# Minibinder mutations against a DUF4375 domain-containing protein

The target was a DUF4375 domain-containing protein from a Gammaproteobacteria bacterium.

Target sequence: MCAGGAFPATVGGRSKSSLAGKETPVDAALARALVEALQAEVNNGGFEQFFFNSAGDRTRETIEALSAIGAPHTASIVGRAAAKFPGGLPPEDRFARQRLLLDRVSPDSDAFSEEDAAFLEHREDLEALVSKYAG

Starting binder sequence: DPEAFAESAFRFLVRSIPPGNLGEFAEDYLERARTDPEAREVLALVVEALLEYLDEHPGDFDPDDLRRMKEILEEARAALAR

Computed backbone of the complex, before any changes:
């Protein structure tokens, strides 16, 4: 169809997936999956394991999910761990992230000692927060 | 440098025993290896190093975990040979 009568409403705004992040809450099923993956990895092998494995592909989304469910302390912990990567956030590409992790960020496997300890204090009950968020 | 990274990955995977991370690592690198020769080289080096390590330290592992890890590694080696 030619552009006859195109209007402001048509362009990339065709219900573009505008993440109106402030107004659109994180999907409850997604939040649960991200938070459960975070817990599984960090409880088992710390943030080094979290960033090495697939859960680390979605680090930014995990921080957002933690904030959305009401876990700002945990979001801050994950944010501090993530900020140790060059550029302030781990690459989403798992292979690039694994290289940075093992060669630059944590070559002696001790970069996240403080964040691991803080996370394992379990100051926020993530399971309860996720359940309340999901409703 | 794929050899240097492969050594680092090997050491991480040894620290991360039991075998849960090994299966994911092998699957990811096999898929990447279809188009990335460096990933292929890394996986080949890690597979051989881990098989040698398991042969040298069999008593350090639960027998079921050892069997499962060897299965994963041997399948990966066979896939790389194809």
């Amino acid at each position: 169809m030619c552009a006859g009568g195109a209007f402001p409403a048509t362009v990339g705004g065709r219900s573009k997936s505008s993440l109106a992040g402030k107004e659109t809450p994180v999907d409850a099923a997604l939040a649960r999956a991200l938070v459960e993956a975070l817990q599984a990895e960090v409880n088992n092998g710390g943030f080094e394991q979290f960033f090495f494995n697939s859960a680390g592909d979605r680090t930014r989304e995990t921080i957002e999910a933690l904030s959305a469910i009401g876990a700002p302390h945990t979001a801050s912990i994950v944010g501090r761990a993530a900020a140790k990567f060059p550029g302030g956030l781990p690459p989403e590409d798992r292979f690039a992230r694994q290289r940075l992790l093992l060669d630059r960020v944590s070559p002696d496997s001790d970069a996240f000692s403080e964040e691991d300890a803080a996370f394992l204090e379990h100051r926020e009950d993530l399971e309860a927060l996720v359940s309340k968020y999901a409703g | 440098d794929p050899e240097a990274f492969a050594e680092s990955a090997f050491r991480f995977l040894v620290r991360s025993i039991p075998p849960g991370n090994l299966g994911e690592f092998a699957e990811d690198y096999l898929e990447r290896a279809r188009t990335d020769p460096e990933a292929r080289e890394v996986l080949a080096l890690v597979v051989e190093a881990l098989l040698e390590y398991l042969d040298e330290h069999p008593g350090d592992f639960d027998p079921d975990d050892l069997r499962r890890m060897k299965e994963i590694l041997e399948e990966a080696r066979a896939a790389l040979a194809r």

All structures, and all verdicts on whether a mutation helped, hurt or preserved binding, were computed rather than measured.

## Binder helices 1 and 2 and the N-terminus

The first mutant, Y29->F in binder helix 2, ranked far lower than the starting design. The tyrosine had rested against target F95 and Q98 and hydrogen-bonded to Q98. Phenylalanine lacks the hydroxyl for that bond, which may have mattered, but the mutant could not be reliably placed on the target, so its contacts were unknown.

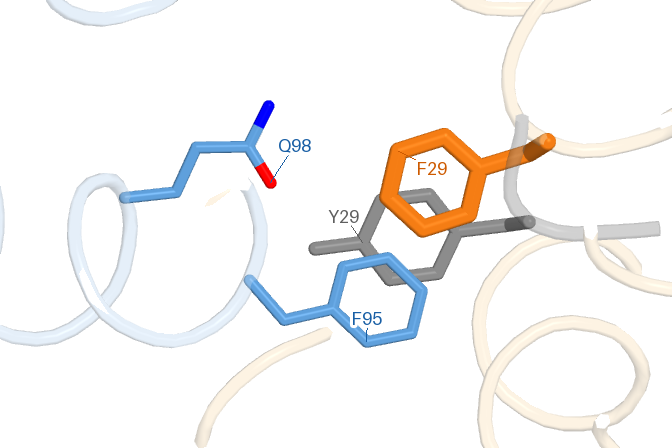
Binder Y29->F beside target F95 and Q98, with the old side chain in gray, the new one in orange and target residues in blue. Throughout, dashed lines are the polar contacts of just the one model drawn; the discussion ignores those that don't recur across predictions.

D1->T, at the binder's N-terminus, underperformed the starting design in silico. Both residues only grazed target R99. Losing a negative charge near that arginine may have cost something, though the contacts did not explain the result.

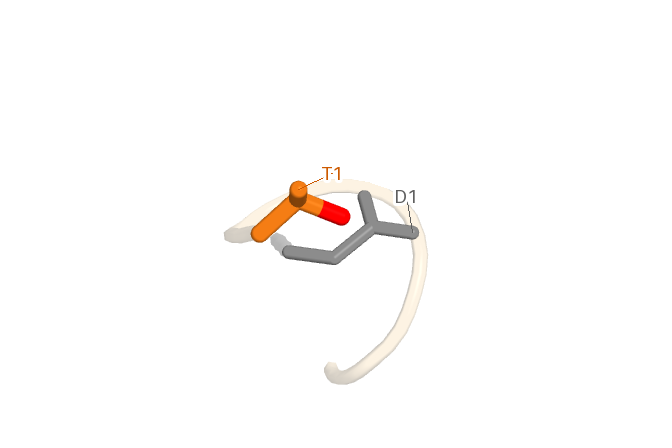
Binder D1->T, with no target residue near enough to draw.

With A9->L in helix 1, predicted binding improved, and this mutant became the current lead. Alanine had only brushed target L102, whereas leucine packed against both L102 and F52, probably filling a hydrophobic gap between them. Binder F5 and A39 also came into contact with target F95.

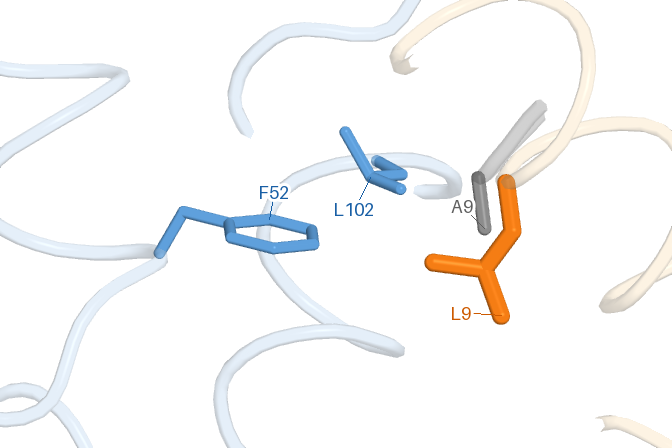
Binder A9->L with target F52 and L102.

## The loop after helix 1 and the hydrophobic face

P18->K, in the loop between binder helices 1 and 2, ranked higher and was carried forward. Neither proline nor lysine made a lasting contact with the target in these models, so the interface offered no direct explanation.

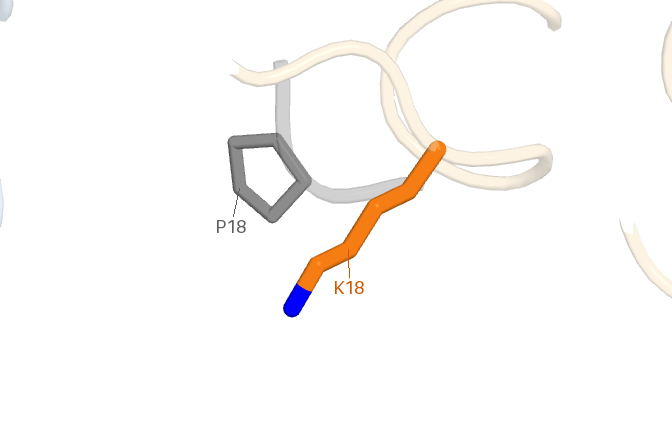
Binder P18->K, with no target residue within drawing range.

The double mutant F12->Y and A39->L left predicted binding about unchanged and was not kept. In helix 1, tyrosine lay against target E48, F52 and L102, as phenylalanine had. In helix 3, leucine took over alanine's contact with target F95, while binder F5 lost its own. Both sites seemed to have room for a larger residue, although opposing effects could have cancelled.

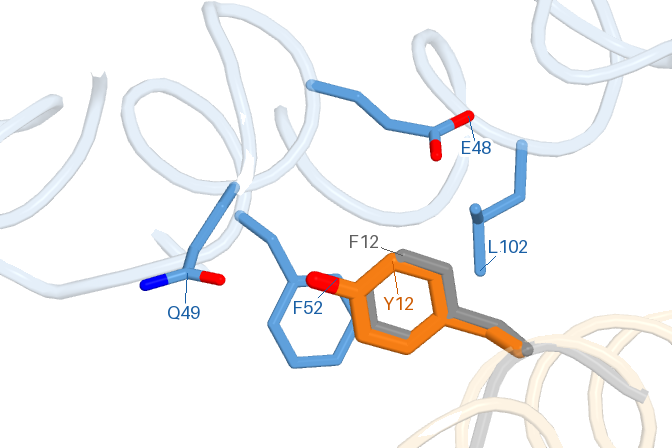
Binder F12->Y with target E48, Q49, F52 and L102.

A39->N ranked far below the current lead. Asparagine made only glancing contact with target F95, where alanine had packed, and binder F5 again lost that ring. Since the F5 contact had also disappeared in the previous mutant without a net penalty, the likelier problem was a polar amide at a site suited to nonpolar side chains.

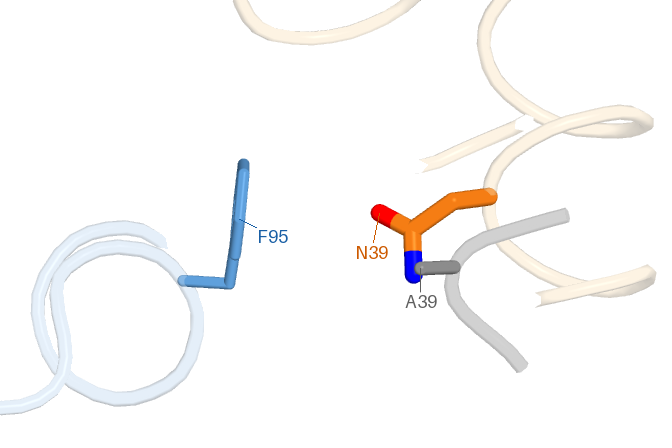
Binder A39->N next to target F95.

The loop mutation I17->G outperformed the current lead in silico and replaced it. Position 17 had no persistent target contact before or after. Its neighbor K18, however, now lay against target N44 and hydrogen-bonded to both its side chain and its backbone. Glycine allows backbone angles that isoleucine does not, and it plausibly let the loop bring the lysine into reach.

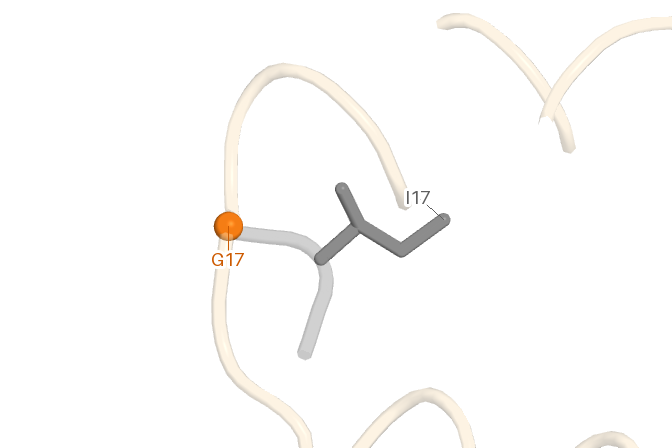
Binder I17->G, with no target residue close enough to show.

## Hydrogen bonds from helix 2 and the loop

Predicted binding was reduced by E24->D in helix 2. Despite sitting near the like charge of target E41, the glutamate had packed against target N53 and hydrogen-bonded to the side chain and backbone of S54. Aspartate, with the same charge but one methylene fewer, held none of these contacts, suggesting that reach mattered. Binder L13 also left target F52, and K18 lost part of its hold on N44.

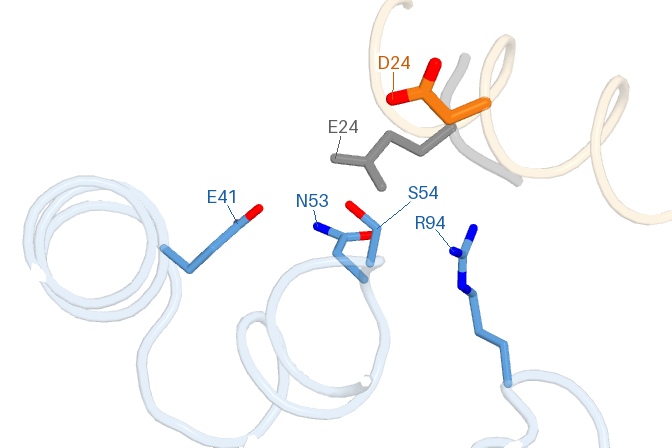
Binder E24->D with target E41, N53, S54 and R94.

Y29->F, now made on the current lead, ranked lower. This time the model showed the ring still against target F95, but the hydrogen bond to Q98 was gone, as was one from binder K18 to target Q49. Both tests of this mutation pointed to a useful role for the hydroxyl.

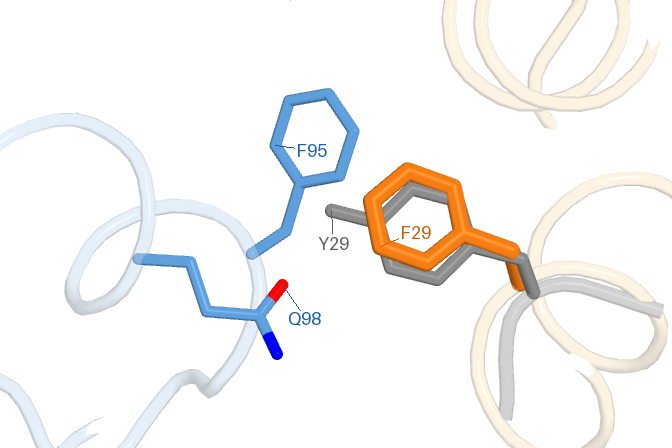
Binder Y29->F with target F95 and Q98.

K18->V underperformed in silico. In the current lead, the lysine packed against target N44 and hydrogen-bonded to N44 and Q49. Valine, short and without a side-chain donor, scarcely reached N44, which probably accounted for the drop. Farther away, binder D28 lost its packing with target R94, and binder E38 with target F95.

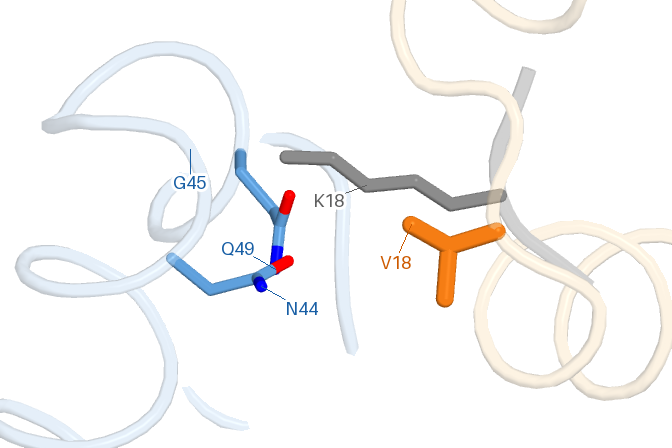
Binder K18->V with target N44, G45 and Q49.

## Helix 1 opposite target F52

The mutant L13->V ranked far lower than the current lead. Leucine had packed against the ring of target F52, while the shorter valine made no stable target contact. Binder K18 also lost hydrogen bonds to target N44 and Q49. Valine's poorer fit to a helix may have added to the cost.

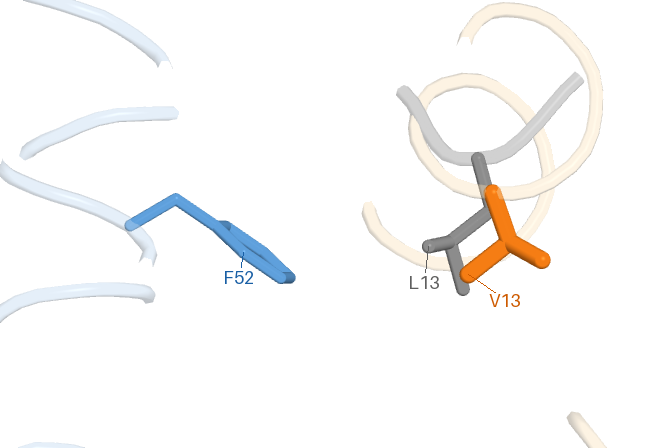
Binder L13->V opposite target F52.

L13->S reduced predicted binding. The small, polar serine also failed to reach target F52, and no other contacts were lost.

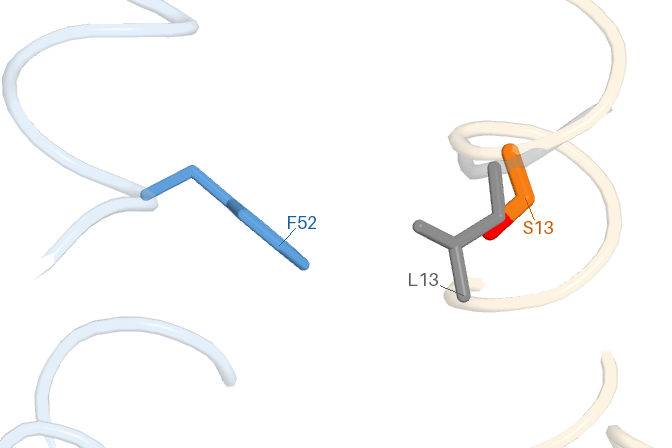
Binder L13->S and target F52.

With L13->A, predicted binding fell sharply. Contact with target F52 vanished again, and binder E38 came away from target F95. Alanine is nonpolar and favors helices, so insufficient length was the most plausible fault shared by these substitutions. The contacts did not clearly explain why serine cost less than valine or alanine.

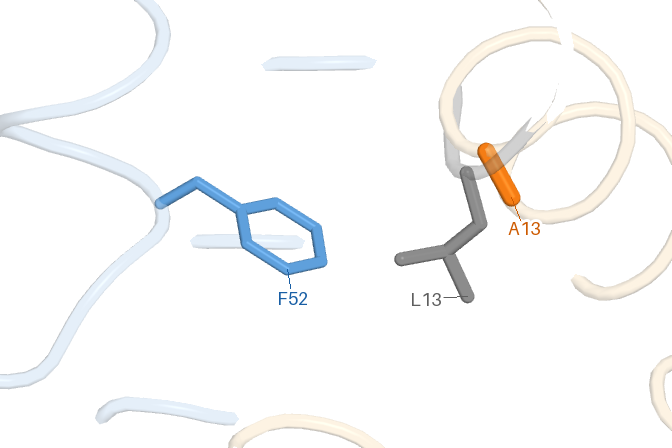
Binder L13->A facing target F52.

## Contacts around target F95, F52 and N53

R32->H in helix 2 underperformed by a wide margin in silico. Arginine had formed a salt bridge with target D93 while lying against F95. Histidine, shorter and mostly uncharged, did neither, which likely drove the loss. The binder's K18 bond to target Q49 and its E38 packing with target F95 went as well.

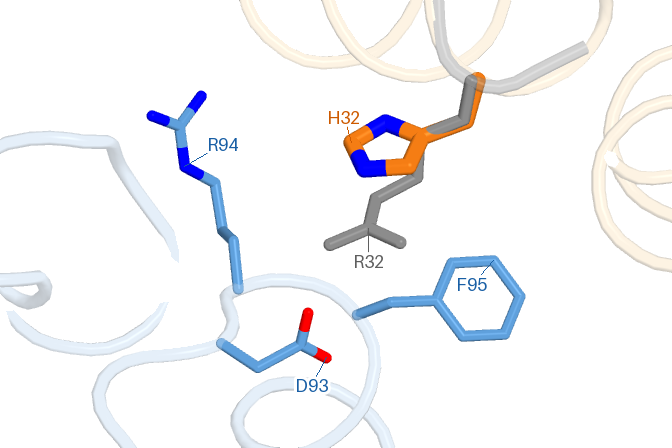
Binder R32->H with target D93, R94 and F95.

Together, F5->Y and E24->Q ranked lower. In helix 1, F5 had packed against target F95, Q98 and R99, but tyrosine kept only R99. Glutamine at position 24 stayed against target N53 and removed the like-charge pairing with E41, yet lost the hydrogen bonds to S54. Contacts from binder S8, L13 and K18 to target L102, F52 and Q49, respectively, also disappeared. Either mutation, or both, could have been responsible.

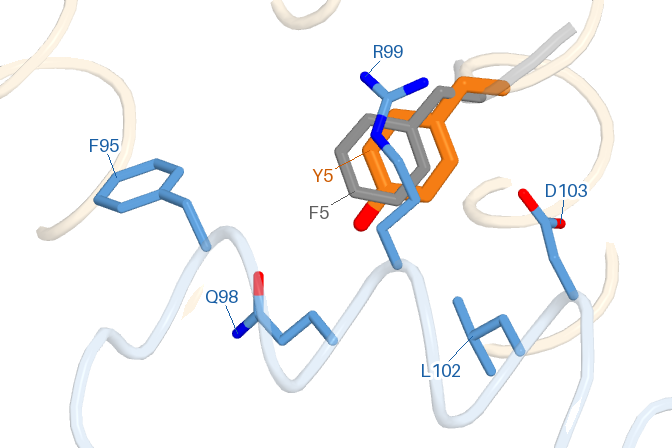
Binder F5->Y with target F95, Q98, R99, L102 and D103.

L13->M ranked about level with the current lead, which kept its leucine. Methionine preserved the packing against target F52, supporting the inference that this position needed a nonpolar side chain long enough to reach the ring.

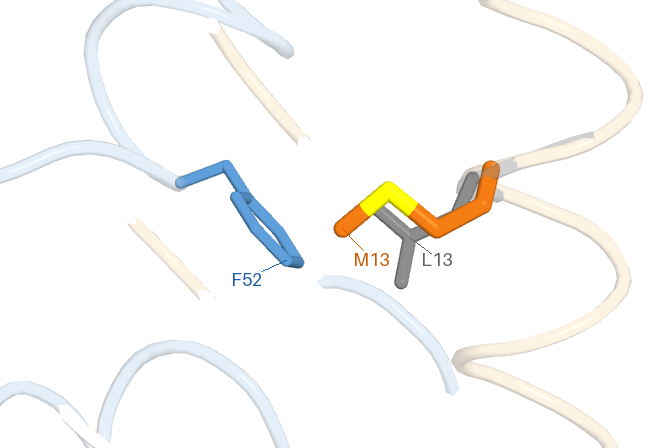
Binder L13->M alongside target F52.

The pair D1->E and R32->K reduced predicted binding. Position 1 still only skimmed target R99. Lysine at 32 kept the packing with target F95 but, despite its charge, not the salt bridge to D93. Binder K18 lost hydrogen bonds to target N44 and Q49, and binder E38 its contact with target F95. The missing salt bridge was a plausible cause, but neither mutation was tested alone.

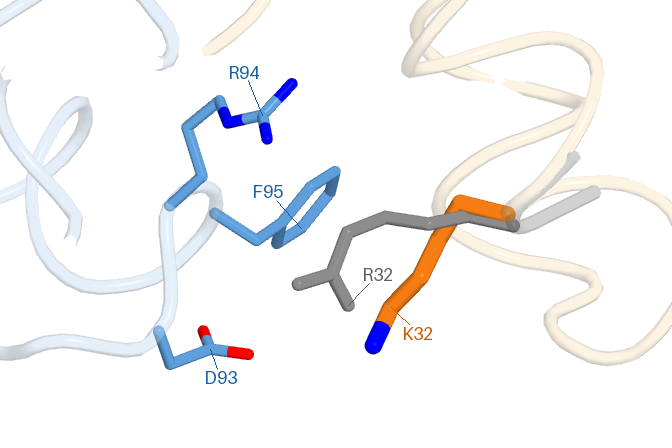
Binder R32->K with target D93, R94 and F95.

Combining N21->S with L73->A improved predicted binding and gave a new lead. In helix 2, serine retained asparagine's hydrogen bond to target N53 but gave up its packing and hydrogen bond with Q49. Position 73, in helix 4, had no sustained target contact with either residue. The contacts did not account for the gain, and it could not be assigned to one mutation.

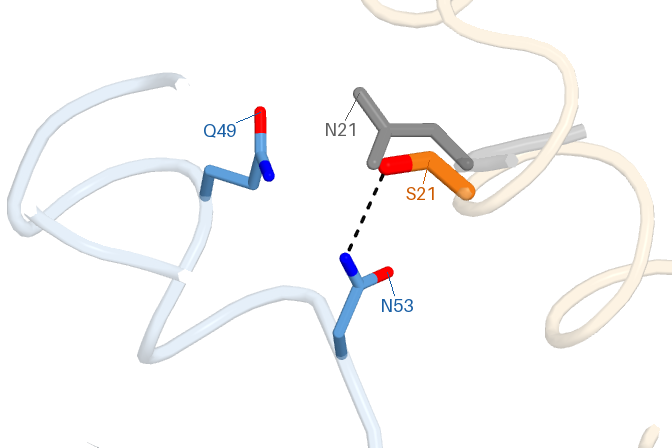
Binder N21->S with target Q49 and N53.

## The resulting interface

That mutant was the best design overall, carrying A9->L, I17->G, P18->K, N21->S and L73->A. It ranked far higher than the starting design, and its interface was predicted with confidence.

Final binder sequence: DPEAFAESLFRFLVRSGKPGSLGEFAEDYLERARTDPEAREVLALVVEALLEYLDEHPGDFDPDDLRRMKEIAEEARAALAR

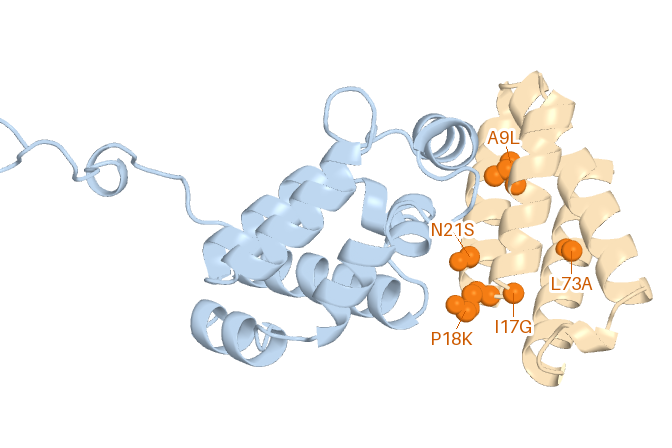
The whole final complex, with the target in pale blue, the binder in pale orange and side chains that differ from the start as orange spheres.

The predictions favored nonpolar cover for target F52, L102 and F95. Binder L9, F12, L13 and F25 gathered around F52, with L9 and F12 also reaching L102, while F5 and Y29 met F95. Leucine was preferred to alanine at position 9, and position 13 needed the reach of leucine or methionine. Tyrosine at 12 and leucine at 39 were tolerated together.

Among polar contacts, the predictions favored binder Y29 bonding to target Q98, R32 pairing with target D93, E24 reaching target S54, and K18 meeting target N44 and Q49, apparently helped by glycine at 17. Serine at 21 sufficed for the bond to target N53. Salt bridges from binder R15 to target E48 and from binder E38 to target R99 were present in both the starting and final designs, but were not tested by mutation.

The predictions argued against short side chains at binder position 13, asparagine at 39, valine at 18, histidine at 32 and threonine at 1. Even the conservative Y29->F and E24->D ranked lower, so keeping a ring or a charge appeared insufficient when the hydrogen bonds were lost.